The target was a cupin domain-containing protein from Streptomyces.

Target sequence: MRVNTPGEADVFTTATGAMTSLATPSRGTSEVSAWTVHMPAHSRGPLHSVDREQVWLPLSGTLTIEVDGEDRSVAPGQAAILPAGEPRQIRTGEEAAEVVVCMANHCLATVTATGEVRQVPWTE

Starting nanobody, numbered sequentially along the chain: QLQLVESGGGLVQAGGSLRLSCTASGRTLAMGWFRQGPGKEREFVARISGWGEGTYYADSVKGRFTISRDNAKNTLYLQMNSLKSEDTAVYYCAAFRNELSINPRDAQSWGKGTRVTVSS

Modelled complex:
């Protein structure tokens, strides 16, 4: 069994938050990936999809997840199941959020507005 | 770990053009170009996002330089037009895990540099 402790090299920062790689293929997983997401208050992520199912589990703060123009709140103690290929936008309100995300190894993301397919470095 | 290799530098007359390339050995988030002129500190030139937030340029190069990348080839480009003598520098490719940073201290990895000389 293996215990990973993240350092500076494991943190990826975008305009909407910071992702910390914990368990990914390059860090020793063979089937399942997990990382954390920090989103500041009043943040709006991109409208996008991922070719893997993802589970989003807030540890603190409440997320709003928009799918098909409808918003759903996801609070600590709840989990969002985001199907592969389904476009979503994730937002925060008055509080920052800390979230655990899990999925199967290896994914590609698609930016909905442009159709551009992207690698997701914090999952690799 | 992550290796960056620049190419495309050379001697060019003022008003001319050059295209720089940088090939990365693996994936990263943001990439950018910095330059260091004689007797000067390394300064930011241009940055392109890895995740999709576009491009950012130093004021001194806006409208003259264009940064782009080909993700299939892990290659970053800098198209430099309307070159001036003050553009003479060693140009360095950099990779970042923070898409918002233009601070050299935050670079994950650096290339060895490629020299650009603009003659008058």
């Amino acid at each position: 069994m293996r215990v990973n402790t993240p350092g500076e090299a494991d943190v990826f920062t975008t305009a909407t938050g910071a992702m910390t790689s914990l368990a990914t293929p390059s860090r020793g997983t063979s089937e399942v990936s997990a990382w954390t997401v920090h989103m500041p208050a009043h943040s709006r992520g991109p409208l996008h999809s991922v070719d893997r199912e993802q589970v989003w589990l807030p540890l603190s703060g409440t997320l709003t997840i928009e799918v098909d123009g409808e918003d759903r709140s996801v609070a600590p103690g709840q989990a969002a199941i985001l199907p592969a290929g389904e476009p979503r936008q994730i937002r925060t309100g008055e509080e920052a959020a800390e979230v655990v995300v899990c999925m199967a190894n290896h994914c590609l993301a698609t930016v909905t507005a442009t159709g551009e397919v992207r690698q997701v470095p914090w999952t690799e | 770990q992550l290796q960056l290799v620049e190419s495309g530098g050379g001697l060019v007359q003022a008003g001319g053009s050059l295209r720089l390339s940088c090939t990365a050995s693996g994936r990263t988030l943001a990439m950018g170009w910095f330059r260091q002129g004689p007797g000067k500190e390394r300064e930011f030139v241009a940055r392109i996002s890895g995740w999709g937030e576009g491009t950012y340029y130093a004021d001194s190069v806006k409208g003259r330089f264009t940064i782009s990348r080909d993700n299939a080839k892990n290659t970053l480009y800098l198209q430099m037009n309307s070159l001036k003598s003050e553009d003479t520098a060693v140009y360095y490719c950099a990779a970042f895990r923070n898409e918002l940073s233009i601070n050299p201290r935050d670079a994950q990895s650096w290339g060895k540099g490629t020299r650009v000389t603009v003659s008058s």

All structures and effects on binding described here were computed predictions, not measurements.

The first variant evaluated was Glu99Gln, and this binder was predicted to bind far more weakly than the starting design, which remained the template. Glu99, in the binder's CDR3 loop, had made a backbone-to-backbone hydrogen bond with target Thr13 and rested against target Thr14. Glutamine preserved the size and removed the charge, but the variant could not be placed reliably on the target, so the contacts gave no explanation.

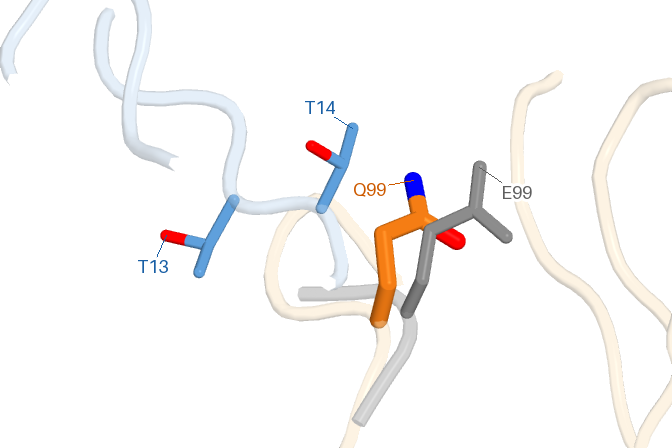
Glu99Gln laid onto the template's pose, with the old side chain in gray, the new one in orange and target Thr13 and Thr14 in blue. Each close-up shows one of several predicted models, with close polar atoms joined by dashes; the text follows the consensus of the predictions, so the two can differ.

Gly52Ile was assessed next; the binder was predicted to outperform the template by a wide margin. Gly52, in CDR2, had only grazed target Arg118, whereas isoleucine lay against Pro46 in a target loop. Binder Glu53 also gained contact with target Ala15, and binder Glu99 formed a hydrogen bond to that residue's backbone. A hydrophobic side chain on the proline ring probably helped both directly and by settling the neighboring loops. This variant became the template.

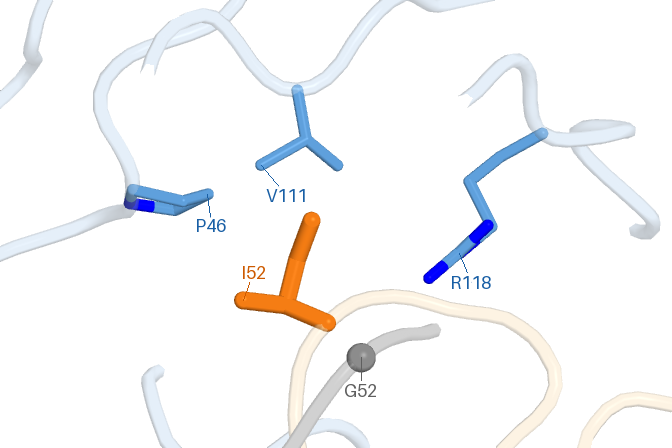
Gly52Ile with target Pro46, Val111 and Arg118.

Asn98Asp left the binder's predicted affinity about the same, and it was not kept. Both side chains at this CDR3 position leaned on target Thr13, suggesting that their shared shape mattered more than their charge. A salt bridge between binder Arg27 and target Glu124 disappeared without evident cost.

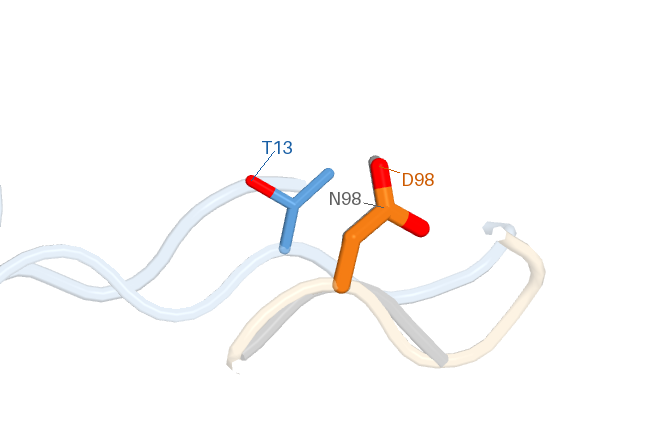
Asn98Asp beside target Thr13.

The prediction for Gly50Leu was that it strengthened binding. This CDR2 position had little direct contact in either form: glycine skimmed target Arg118 and Gln119, and leucine only Arg118. The larger changes came in CDR1, where binder Arg27 gave up target Gln119 and its salt bridge with Glu124 for a salt bridge with Asp10 and contact with Phe12. Binder Leu29 also reached target Thr13. The benefit therefore seemed indirect, perhaps a shift in how the binder sat. Leu50 joined Ile52 in the template.

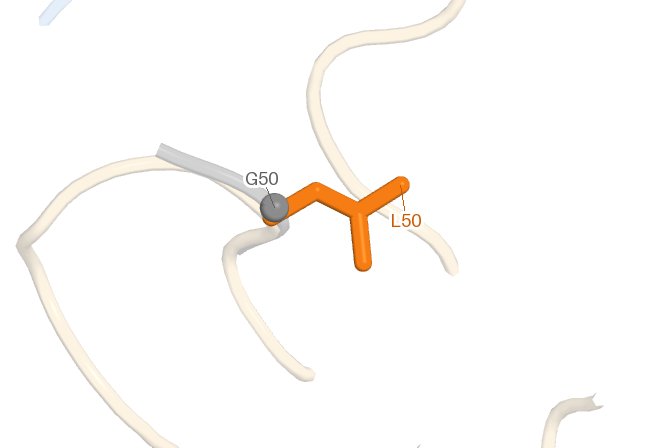
Gly50Leu, with no target residue near enough to be drawn.

Against the target, the Leu29Thr form was predicted to perform far worse than the template, and it was dropped. Leu29, in CDR1, had nestled among target Phe12, Thr13, Thr14 and Pro121. The shorter, more polar threonine hardly reached this patch, and binder Arg97 lost its contact with target Phe12 too. The site appeared to need enough nonpolar bulk to span the phenylalanine and proline rings.

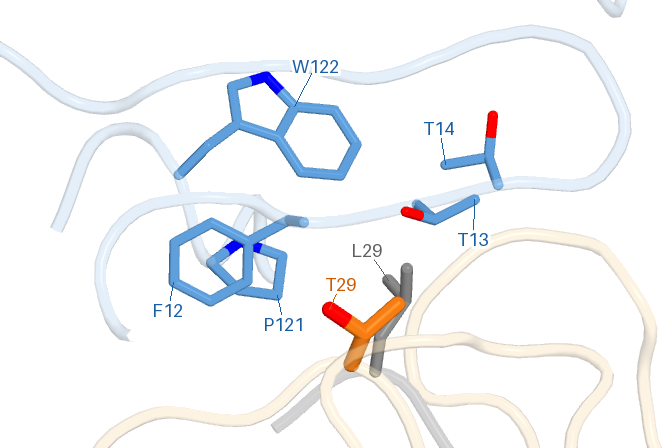
Leu29Thr with target Phe12, Thr13, Thr14, Pro121 and Trp122.

When Trp51Val was evaluated, modelled binding was much weaker than that of the template, which was retained. Trp51, in CDR2, had lain against target Thr14, Ala109, Arg118, Val120 and Trp122, with a backbone hydrogen bond to Arg118. The valine variant had no dependable bound arrangement. Valine, though hydrophobic, was presumably too small to cover the surface occupied by the broad indole ring.

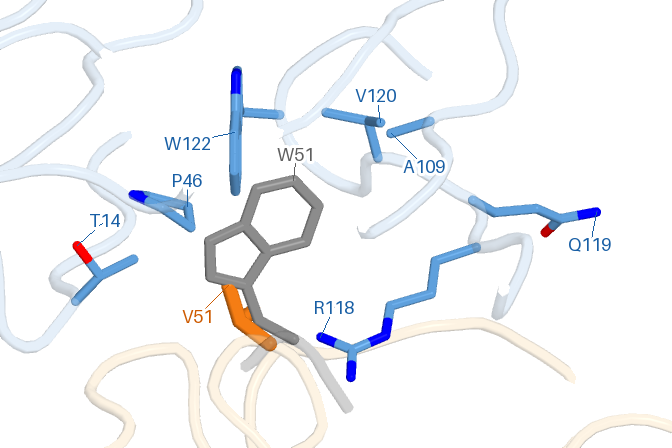
Trp51Val with target residues including Thr14, Ala109, Arg118, Val120 and Trp122.

Pro104Glu was assessed; the binder was expected to perform much like the template, and the replacement was not carried forward. Neither residue at this CDR3 position made lasting contact with the target, which probably explained why a new charge was tolerated. Binder Leu29 lost contact with target Thr14, with no apparent penalty.

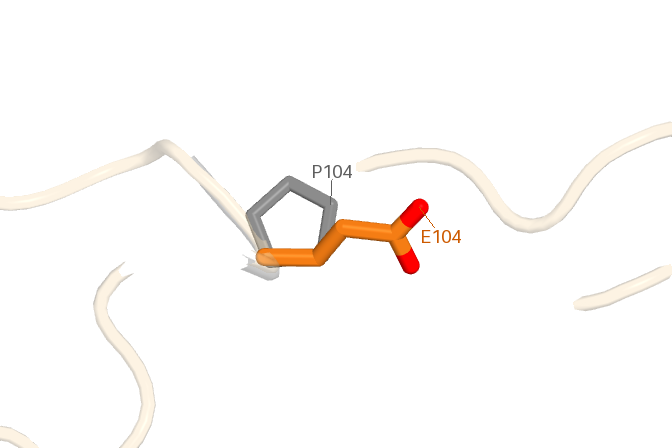
Pro104Glu, with no target residue within drawing distance.

Trp51Asn rendered the binder far less potent in predicted binding, so tryptophan stayed. As with valine, no trustworthy complex emerged. A small polar amide was a poor chemical match for target Ala109, Val120 and Trp122. With both a polar and a nonpolar replacement faring badly, the size and flat shape of tryptophan seemed the likely requirement.

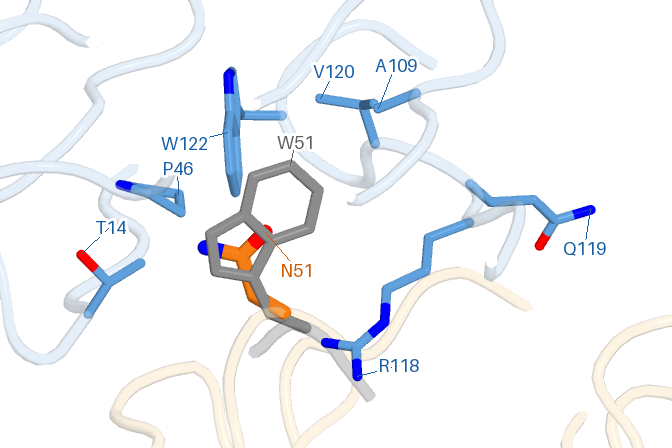
Trp51Asn with target residues including Thr14, Ala109, Arg118, Val120 and Trp122.

The expectation for Ile52Ser was that it greatly weakened binding, and the template stood. Serine lost the contact with target Pro46 and merely brushed Arg118, much as glycine had. Binder Glu53 left target Ala15 and came near the like-charged target Glu116, while binder Arg27 traded target Asp10 and Phe12 for the Glu124 salt bridge. This supported the idea that position 52 needed hydrophobic bulk.

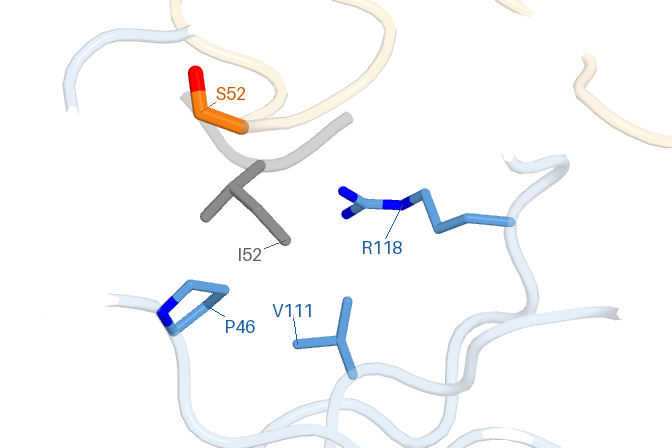
Ile52Ser with target Pro46, Val111 and Arg118.

Against the target, the Ile52Leu form was computed to perform worse than the template and was set aside. Leucine still met target Pro46, consistent with a smaller loss than serine had caused. Binder Arg27, however, again exchanged target Asp10 and Phe12 for the Glu124 salt bridge. Isoleucine's branch close to the backbone may have held the binder in a more favorable position.

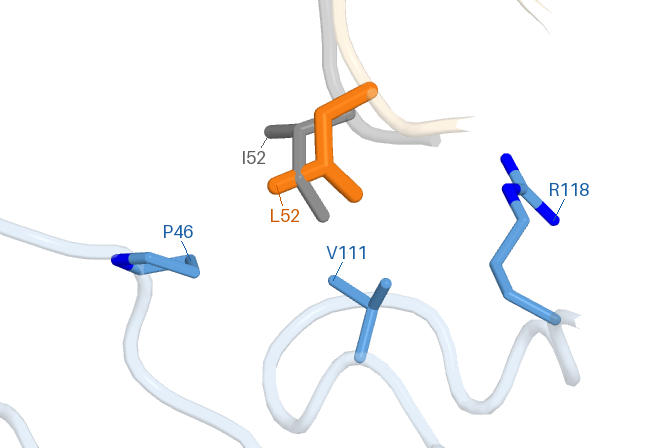
Ile52Leu with target Pro46, Val111 and Arg118.

Glu99Gln was evaluated on the template carrying Leu50 and Ile52; this binder was predicted to bind far more weakly, and glutamate was kept. Glutamine preserved the backbone pairing with target Thr13 and the contact with Thr14, but lost the hydrogen bond to the Ala15 backbone. Binder Arg27 moved from target Asp10 and Phe12 to Gln119, and binder Leu29 lost target Pro121, although binder Ile52 gained target Val111. A carboxylate, as the stronger hydrogen bond acceptor, may have suited this site better. The Ala15 bond could not be the whole explanation, because the same replacement had also hurt the starting design, which lacked it.

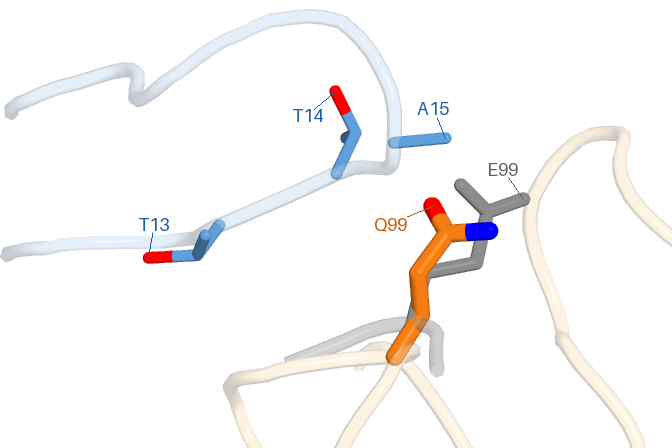
Glu99Gln alongside target Thr13, Thr14 and Ala15.

Leu100His was assessed; the binder was predicted to underperform the template and was not adopted. Both residues at this CDR3 position sat against target Ala15, so the contacts did not account for the difference. The polar imidazole may simply have been a poorer partner for alanine's methyl group.

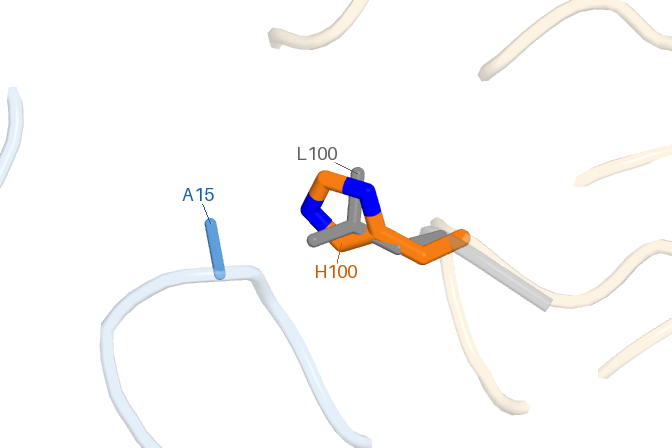
Leu100His beside target Ala15.

Leu29Phe made the binder much less potent in modelled binding, so leucine remained. The ring kept target Phe12, Thr13 and Pro121, lost Thr14 and reached Trp122. Nearby, binder Arg27 shifted from target Asp10 and Phe12 to Gln119, and binder Arg97 moved its hydrogen bond from the backbone of target Glu8 to that of Ala9. Phenylalanine probably crowded its neighbors at a site that threonine had underfilled.

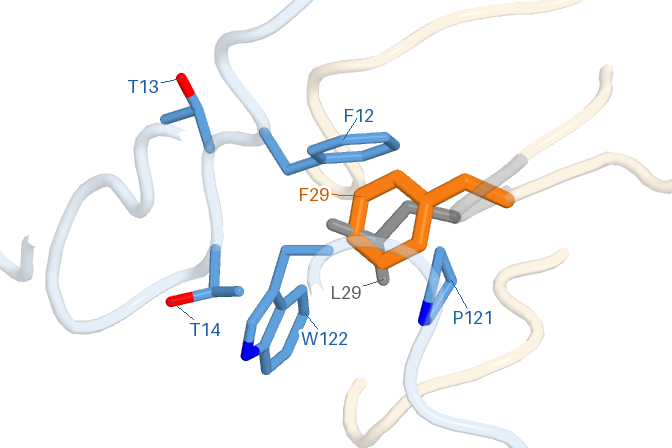
Leu29Phe with target Phe12, Thr13, Thr14, Pro121 and Trp122.

The prediction for Arg97Leu was that it left binding essentially unchanged, and the template kept arginine. At this CDR3 position, leucine preserved the contacts with target Ala9 and Phe12 and the backbone pairing with Thr13, but lost the hydrogen bond to the Glu8 backbone. Binder Leu29 gained contact with target Trp122. Arginine thus seemed to contribute mainly through its nonpolar stem, with the charge dispensable.

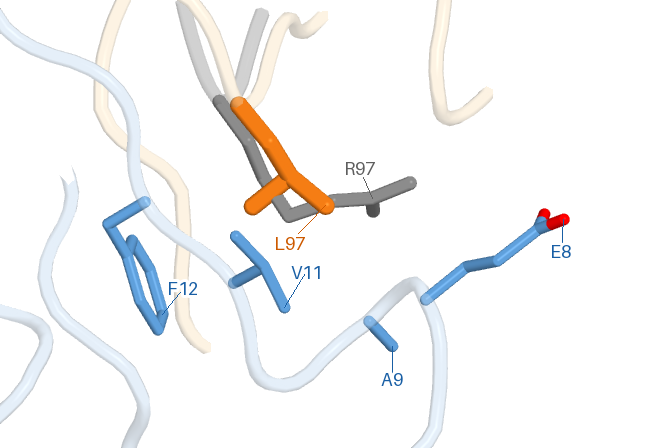
Arg97Leu with target Glu8, Ala9, Val11 and Phe12.

Against the target, the Arg97Ile form was expected to perform worse than the template, and it was discarded. Like leucine, isoleucine lost the bond to target Glu8 while keeping Ala9, Phe12 and the Thr13 pairing, so these contacts did not separate the two. Branching next to the backbone may have fitted less comfortably here.

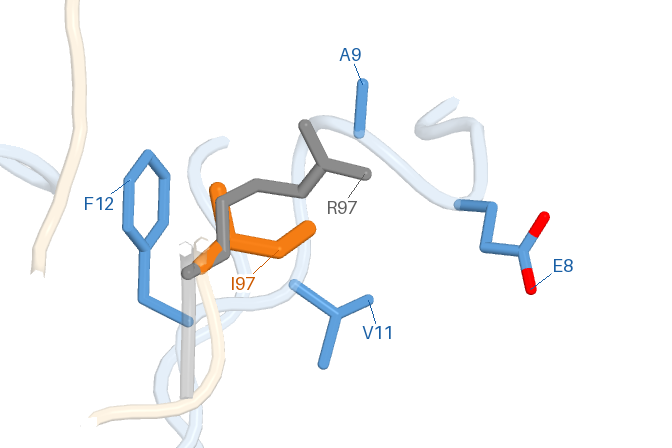
Arg97Ile with target Glu8, Ala9, Val11 and Phe12.

When Arg97Ser was evaluated, computed binding was weaker than that of the template, which stayed in place. Serine retained target Phe12 and the Thr13 pairing, and formed a hydrogen bond to the backbone of Val11 in place of Glu8, but no longer reached Ala9. The new polar contact apparently did not make up for the lost nonpolar surface.

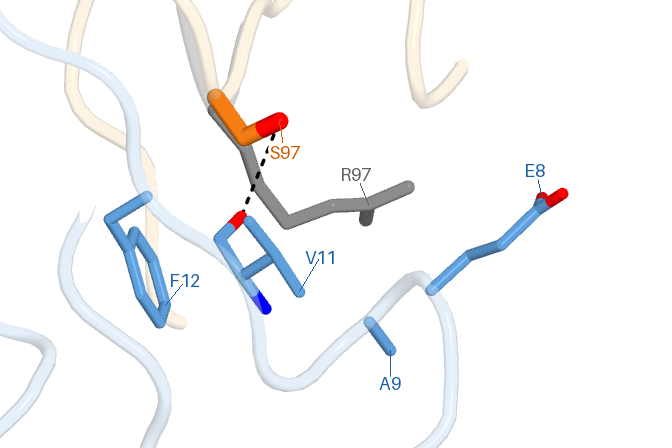
Arg97Ser with target Glu8, Ala9, Val11 and Phe12.

Leu29Asn was assessed; the binder was predicted to fall far short of the template and was not kept. Its position on the target was too uncertain for contacts to be compared. Asparagine resembled leucine in outline, so the likely cost was placing a polar amide between target Phe12 and Pro121.

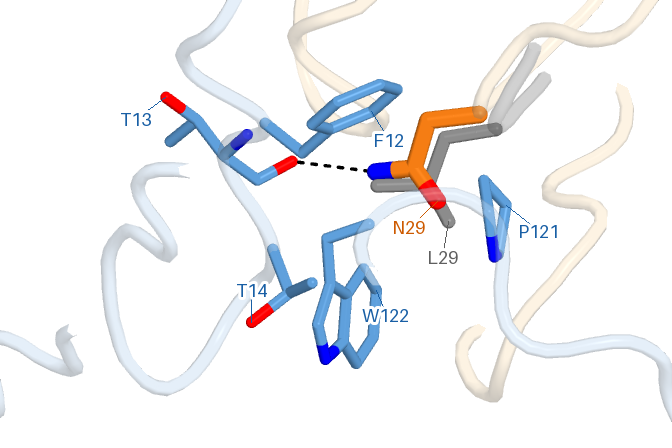
Leu29Asn with target Phe12, Thr13, Thr14, Pro121 and Trp122.

The best design overall carried Gly50Leu and Gly52Ile. It was predicted to bind far better than the starting nanobody, with a confidently modelled interface.

Final sequence: QLQLVESGGGLVQAGGSLRLSCTASGRTLAMGWFRQGPGKEREFVARISLWIEGTYYADSVKGRFTISRDNAKNTLYLQMNSLKSEDTAVYYCAAFRNELSINPRDAQSWGKGTRVTVSS

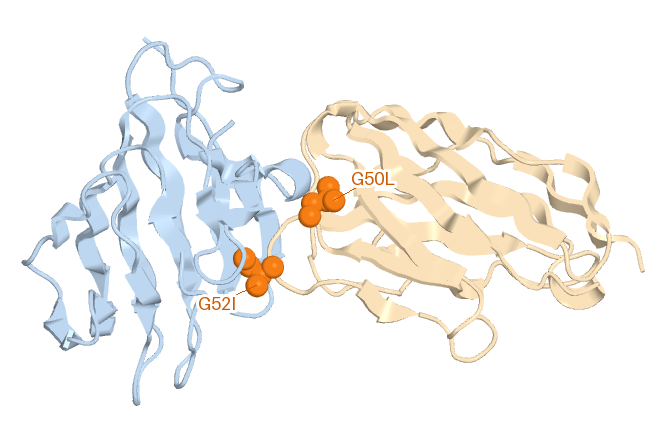
The whole final complex, with the target in pale blue, the binder in pale orange and the replaced side chains, Leu50 and Ile52, as orange spheres.

The predictions favored a binder that paired its backbone with target Thr13 through positions 97 and 99 and covered the surrounding surface with closely fitted hydrophobic side chains. That meant tryptophan at 51 against target Ala109, Val120 and Trp122, leucine at 29 between target Phe12 and Pro121, isoleucine at 52 on target Pro46, and leucine at 100 on target Ala15. Glutamate was strongly preferred to glutamine at 99, and position 97 accepted arginine or leucine. Leucine at 50 seemed to help indirectly, accompanied by a salt bridge from binder Arg27 to target Asp10 whose own contribution was never isolated. Acidic replacements at 98 and 104 made little difference. The changes to avoid, by these predictions, were shrinking Trp51, putting a polar or bulkier residue at 29, neutralizing Glu99, exchanging Ile52 even for leucine, and placing histidine at 100 or isoleucine or serine at 97.